The target was an HPt domain-containing protein from Burkholderiaceae.

Target sequence: MTGGGVHGMKAATFCPDSYFVNARARDLVGDDERAVRRLLELIAETNRSTLVSLHQSFEAGRWGELASAAHRMAGSARMLGHDELIAVLSDLEAAARTQDRERATAHMPLIAEALACLGKSIEEALKDSTGAGQ

Starting nanobody, numbered sequentially along its chain: EVKLVESGGGLVQPGGSLRLSCAASGFTVSTSVMGWYRQTPGKQRDLVADITTSGSTDYGDSVKGRFTISRDNTKNTVYLQMNSLKPEDTAVYYCAAFITSGDQAFYWGQGTQVTVSS

In silico complex, binder last:
Amino acid sequence: MTGGGVHGMKAATFCPDSYFVNARARDLVGDDERAVRRLLELIAETNRSTLVSLHQSFEAGRWGELASAAHRMAGSARMLGHDELIAVLSDLEAAARTQDRERATAHMPLIAEALACLGKSIEEALKDSTGAGQ
Amino acid sequence: EVKLVESGGGLVQPGGSLRLSCAASGFTVSTSVMGWYRQTPGKQRDLVADITTSGSTDYGDSVKGRFTISRDNTKNTVYLQMNSLKPEDTAVYYCAAFITSGDQAFYWGQGTQVTVSS
């Protein structure tokens, strides 16, 4: 299930929904609701802090740090099976290693939009883990 | 290669104490969220305690006040001090790591048996 309608310009077409995110968390830590909640909270917190690092390193022109932050974020995306985000982050990492500011600039809004969508999906999964028992 | 090796399990009387150790290799515990989980036969695995990269801790309700998670970054090791043990604490205890540096990944240890019986 996508996070939005069919839009040729939206990266959110490939956003995992809350059911997918929940199922992936259960694959990793089992079905204990506290464990699932804790993992999703850790992923969300780590994604938020890494995005800050991405922006800071990009604005400062610190290309090695940008590549490292993109690499870390790709790991988070891999844990959740978000193939489209992995691809965009790999491209950003490559742009950073060649110091290609124009290419890196093009990727920054796509990453921010994808993470916002993913963040909403995690938030929805966290609501389900506290109450629904689904 | 990431490895987690638990030790310190065993047989203990109710009211006794045990200290579990989890020796980590292939990554640094100080840059990871480390945790202890437990599983009794036929039941799902429960989160017992975890410790974040900043040192903040969280505990399951049934162990709060009796168990303490800690880490020694110089030994790359995480501990679970278990006091006032009860028969319901009988389980296989697993060390787990949520690695946040490099590629983010989640890893399990092989487990160590804790048995609390009179």
């Amino acid at each position: 299930m996508t996070g939005g309608g069919v839009h040729g310009m939206k990266a959110a077409t490939f956003c995992p929904d809350s059911y997918f995110v929940n199922a992936r968390a259960r694959d990793l830590v089992g079905d204990d609701e506290r464990a699932v909640r804790r993992l999703l909270e850790l992923i969300a917190e780590t994604n938020r802090s890494t995005l800050v690092s991405l922006h800071q390193s990009f604005e400062a022109g610190r290309w090695g740090e940008l590549a490292s932050a993109a690499h870390r974020m790709a790991g988070s995306a891999r844990m959740l099976g978000h193939d489209e985000l992995i691809a965009v982050l790999s491209d950003l990492e490559a742009a950073a290693r060649t110091q290609d500011r124009e290419r890196a600039t093009a990727h920054m809004p796509l990453i921010a939009e994808a993470l916002a969508c993913l963040g909403k999906s995690i938030e929805e999964a966290l609501k389900d883990s506290t109450g629904a028992g689904q | 290669e990431v490895k987690l090796v638990e030790s310190g399990g065993g047989l203990v009387q109710p009211g006794g104490s045990l200290r579990l150790s989890c020796a980590a290799s292939g990554f640094t515990v100080s840059t990871s969220v480390m945790g202890w989980y437990r599983q009794t036969p036929g039941k799902q695995r429960d989160l017992v305690a975890d410790i974040t990269t900043s040192g903040s801790t969280d505990y399951g309700d049934s162990v709060k006040g009796r168990f303490t998670i800690s880490r020694d970054n110089t030994k790359n090791t995480v501990y679970l001090q278990m006091n006032s043990l009860k028969p319901e604490d009988t389980a296989v205890y697993y060390c787990a790591a949520f690695i946040t540096s490099g590629d983010q990944a989640f890893y399990w240890g092989q487990g160590t048996q804790v048995t609390v019986s009179s």

All structures and binding effects described here were computed, not measured.

## Round 1

V33I/Y59I/A105M was computed to be unfavorable, so the starting nanobody remained the baseline, the best design so far. Binder V33 had rested against target L42, Y59 had made a backbone hydrogen bond with target R34, and A105 had grazed target M79. The variant could not be placed reliably on the target, leaving the cause unclear.

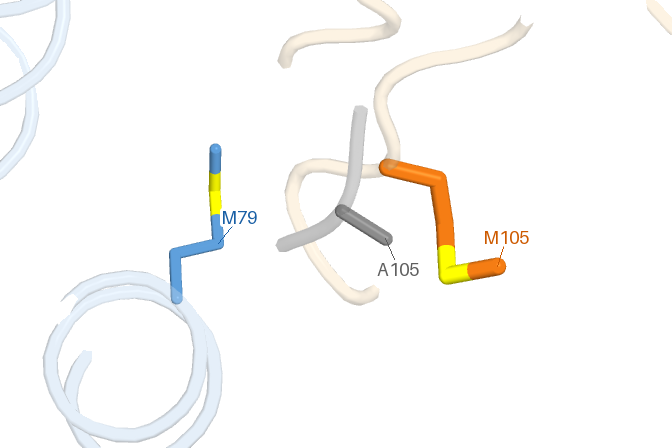
A105M beside target M79, with the old side chain gray, the new one orange and the target blue. The close-ups each come from a single predicted structure, whose polar contacts are dashed; the text follows the consensus of the predictions, so the two can differ.

## Round 2

D50Y/T100Y/Q104T was computed to be strongly unfavorable and was dropped. In CDR2, binder D50 had formed a salt bridge with target R38, which neutral tyrosine cannot reproduce. In CDR3, T100 had met target T46, and Q104 had covered target T46, G75 and S76. No dependable complex emerged, so the lost charge was only one possible cause.

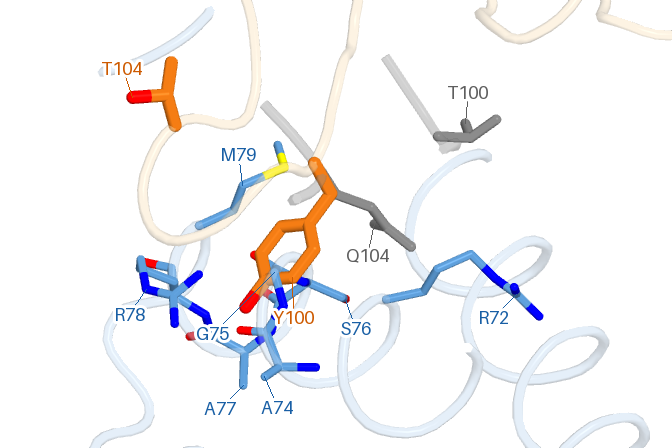
Q104T and T100Y on the earlier design's pose, near target R72, G75, S76 and M79.

## Round 3

T100I/D103P/Q104M was computed to be favorable and became the baseline. Binder I100 stayed against target T46 and added a backbone hydrogen bond with target R72. P103 still leaned on target H71, though without the aspartate's hydrogen bond.

Binder M104 kept the glutamine's contacts, extended them to target R72 and M79, and bonded to R72 backbone to backbone. Flexible, nonpolar methionine plausibly fitted this helical surface better than a polar amide, although no substitution was tested alone.

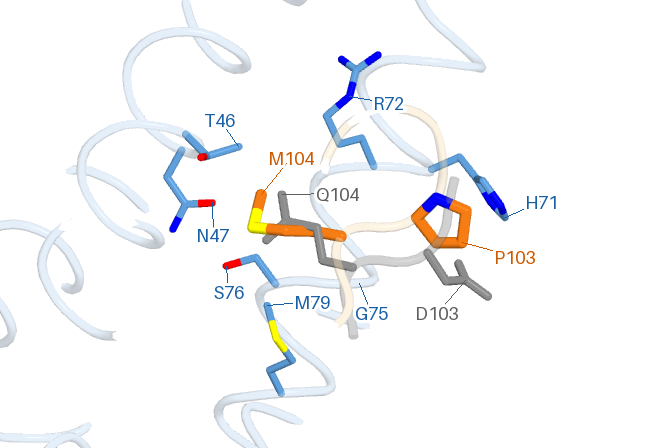
Q104M and D103P with target T46, H71, R72, G75, S76 and M79.

## Round 4

For F98L/P103E/A105G, the computed effect was strongly unfavorable, and the baseline stood. Binder F98 had sat among the hydrophobic target residues L39, L42, I43 and M79, with P103 against target H71 and A105 skimming M79. Removing proline and adding glycine may have loosened CDR3, but the variant's placement was too uncertain to tell.

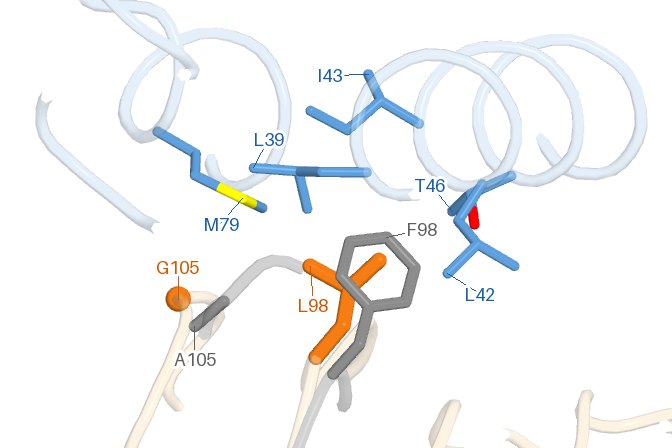
F98L and A105G with target L39, L42, I43 and M79.

## Round 5

S32N/D58E/F98L was computed to be favorable, and all three substitutions entered the baseline. Binder position 32, in CDR1, had no lasting target contact before or after. Where D58 had paired with target R34, the longer E58 formed salt bridges with both R34 and R38, despite approaching the like-charged target E41. That extra reach may have helped.

Binder L98 retained target L39, L42 and M79 but gave up I43, which binder M104 picked up. Binder D61 gained a salt bridge with target R34, while the backbone hydrogen bonds from L47 to target R34 and from I100 and M104 to target R72 disappeared. F98L had also featured in round 4, showing how little a combined outcome says about one substitution.

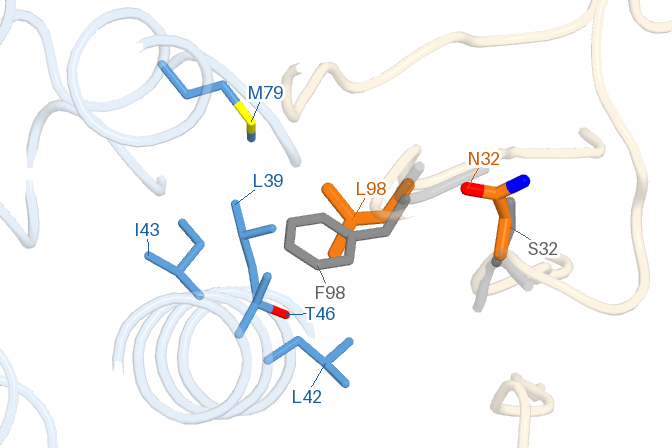
F98L and S32N, shown with target L39, L42, I43 and M79.

## Round 6

T52W/P103S/M104T was rejected, having been computed to be strongly unfavorable. Binder T52 had only brushed target R38 and L42, P103 had met target H71, and M104 had spanned target I43, T46, S76 and M79. Short, branched threonine probably could not cover that span, though no trustworthy structure was available to show it.

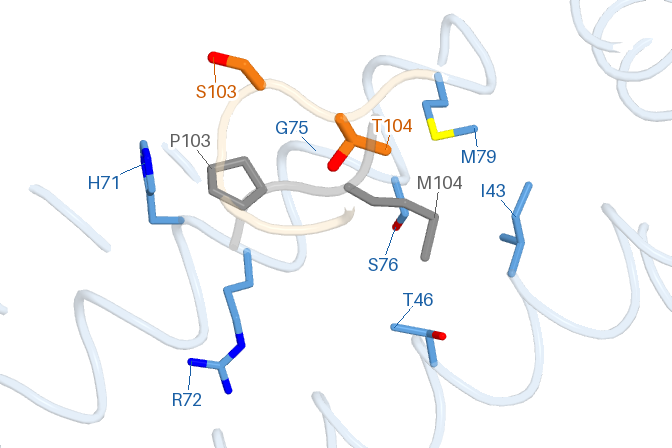
M104T and P103S on the earlier design's pose, near target I43, T46, H71 and M79.

## Round 7

D50W/E58L/M104H was also computed to be strongly unfavorable and was discarded. It removed both CDR2 carboxylates that had paired with target R38 and put a polar ring at binder position 104. Either change could have contributed to the absence of a well-defined complex.

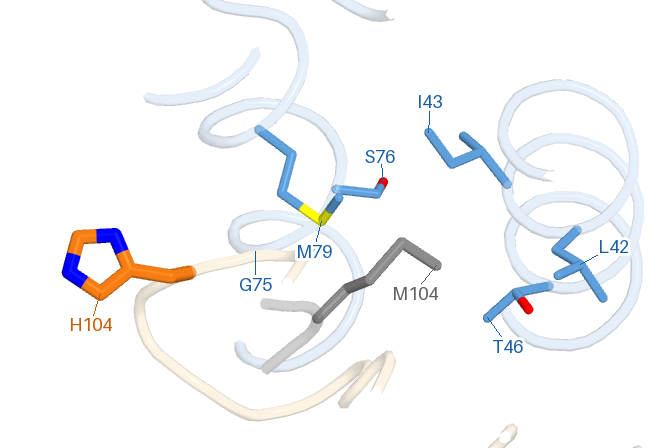
M104H overlaid on the earlier pose, among target I43, T46, S76 and M79.

## Round 8

With S101D/G102L/F106W, the result was computed to be strongly unfavorable, leaving the baseline intact. Binder S101 and G102 had made glancing contact with target R72, and F106 had rested on target V29. The larger side chains may have crowded the loop, but their contacts could not be established.

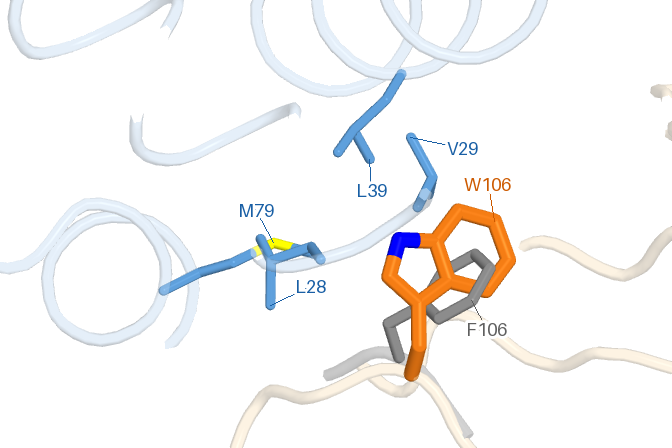
F106W with target L28, V29, L39 and M79.

## Round 9

T52Q/G102Y/M104Q was computed to be strongly unfavorable and was set aside. Binder T52 and G102 had been marginal to the interface, whereas M104 had lain against target I43 and M79. The variant had no reliable placement. Since the starting design had formed an interface with Q104, the other substitutions may have shared responsibility.

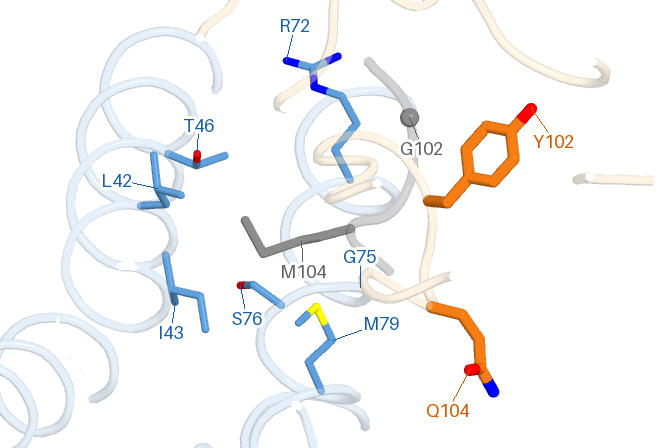
M104Q and G102Y on the earlier pose, near target I43, T46, R72 and M79.

## Round 10

The computed outcome of E58N/G102D/M104E was strongly unfavorable, and nothing was kept. Asparagine removed a binder charge that had faced target R34 and R38. Glutamate at 104 would have put a charge beside nonpolar target I43 and M79, where shedding water is costly. Both explanations remained inferences, as the binding geometry was unresolved.

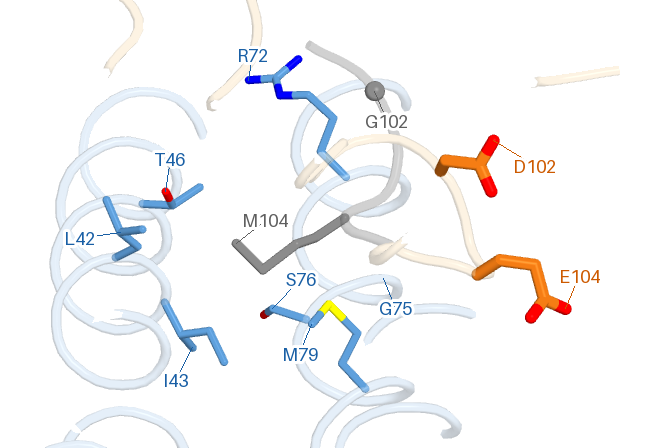
M104E and G102D on the earlier pose, near target I43, R72 and M79.

## Round 11

D50I/E58T/M104D, computed to be strongly unfavorable, went no further. It took acids from the binder positions facing target R34 and R38 and introduced one where methionine had made nonpolar contacts. Charge was therefore probably misplaced, although no credible model of the complex was obtained.

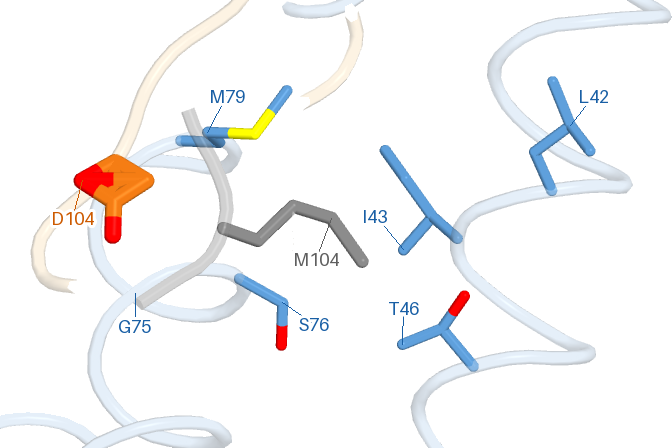
M104D overlaid on the earlier pose, among target I43, T46, S76 and M79.

## Round 12

I100Q/G102S/M104F was computed to be strongly unfavorable and was not retained. Binder I100 and M104 had both contacted target T46, and their replacements could not be located with confidence. Phenylalanine kept position 104 hydrophobic, so its rigid shape may have mattered, or the harm came from the other substitutions.

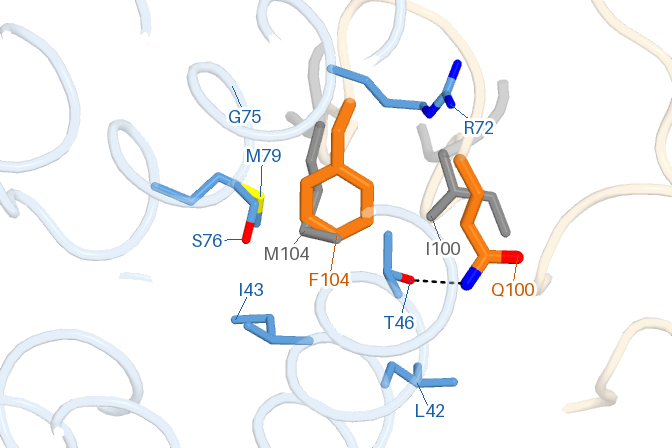
M104F and I100Q with target I43, T46, R72 and M79.

## Round 13

L98W/S101Q/G102W gave a strongly unfavorable computed result, and the baseline held. Binder L98 had nestled against target L39, L42 and M79, while S101 and G102 had skirted target R72. Tryptophan may have been too bulky at either site, but the new arrangement was uncertain.

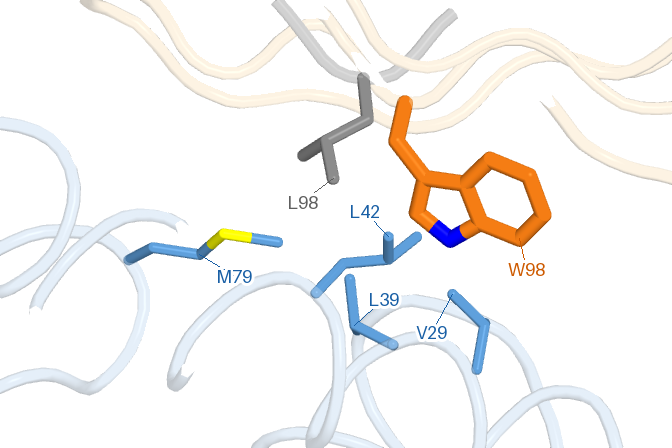
L98W with target V29, L39, L42 and M79.

## Round 14

Y59D/L98I/G102W was likewise computed to be strongly unfavorable and was dropped. Binder Y59 had only lightly touched target R34, and isoleucine preserved the hydrophobic character of position 98 while changing its branching. No clear binding mode emerged. Glycine permits unusual backbone angles, so losing G102 may have strained the CDR3 turn.

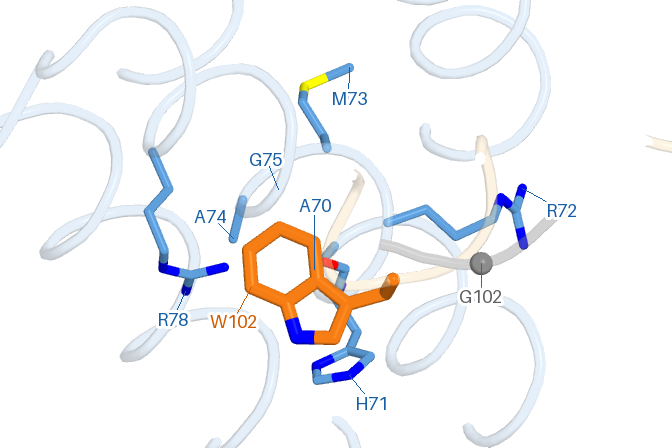
G102W on the earlier pose, near target H71, R72, G75 and R78.

## Round 15

For E58Q/G102Q/F106V, the effect was computed to be strongly unfavorable, so the baseline was unchanged. Binder Q58 had glutamate's length but lacked its charge for target R34 and R38, and V106 offered less surface for target V29. Without a dependable structure, neither explanation could be checked.

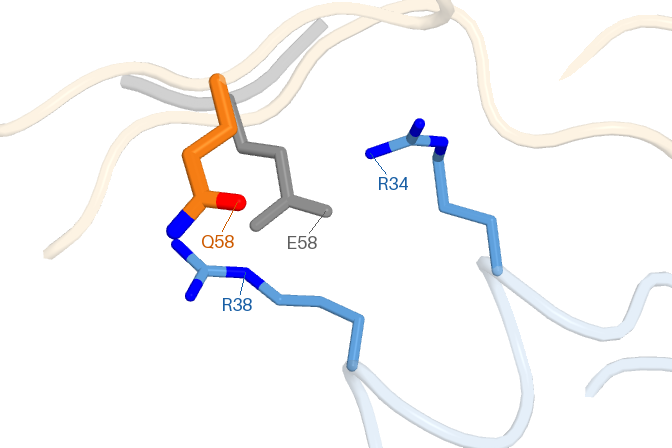
E58Q overlaid on the earlier pose, beside target R34 and R38.

## Round 16

V33W/G102Y/M104Y was computed to be strongly unfavorable and was rejected. Large aromatics replaced the binder residues by target L42, by R72 and across the I43/M79 patch. Crowding was plausible, though the variant's position on the target remained undetermined.

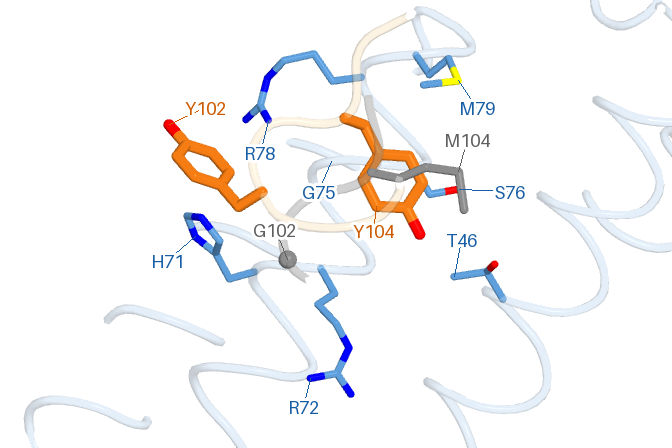
M104Y and G102Y with target T46, H71, R72, S76 and M79.

## Round 17

E58D/G102M/F106L was computed to be unfavorable and was not carried forward. The shorter binder D58 kept its salt bridge with target R34 but lost R38, mirroring round 5. M102 only grazed target R72, as glycine had, and L106 contacted target L28 instead of V29. An interface could thus still be modelled without G102.

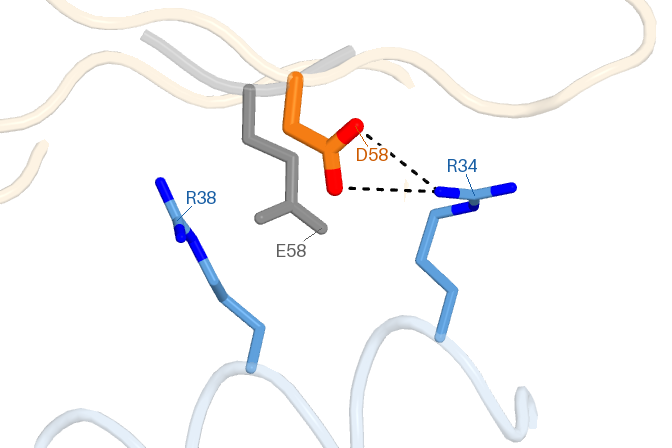
E58D beside target R34 and R38.

## What the predictions favor

The best design was the round 5 baseline, S32N/D58E/F98L/T100I/D103P/Q104M. It was computed to be much more favorable than the start, with a confidently predicted interface.

Final sequence: EVKLVESGGGLVQPGGSLRLSCAASGFTVSTNVMGWYRQTPGKQRDLVADITTSGSTEYGDSVKGRFTISRDNTKNTVYLQMNSLKPEDTAVYYCAALIISGPMAFYWGQGTQVTVSS

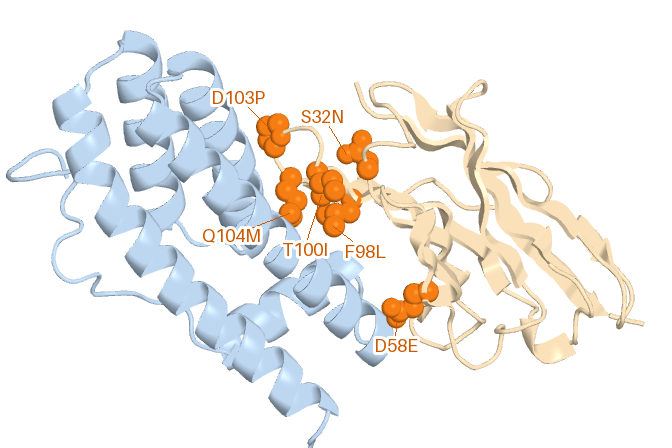
The final complex, with the target pale blue, the binder pale orange and side chains that differ from the start as orange spheres.

Because substitutions came in groups, preferences at single positions remained inferences. The predictions favored binder acids facing target R34 and R38: D50, D61 and a glutamate at 58, long enough to reach both arginines. In CDR3 they favored nonpolar side chains, with L98 against target L39, L42 and M79, I100 on target T46, P103 on target H71, and flexible M104 across target I43, T46, S76 and M79.

Unchanged binder residues completed the interface. V33 met target L42, and F106 and W108 covered target V29. From the framework, Q44 lay by target D31 and D32, and L47 along target R34, A35 and R38.

The predictions argued against combinations that neutralized binder position 50 or 58, replaced G102 or F106, introduced tryptophan at the interface, or exchanged M104 for a polar, charged or aromatic residue.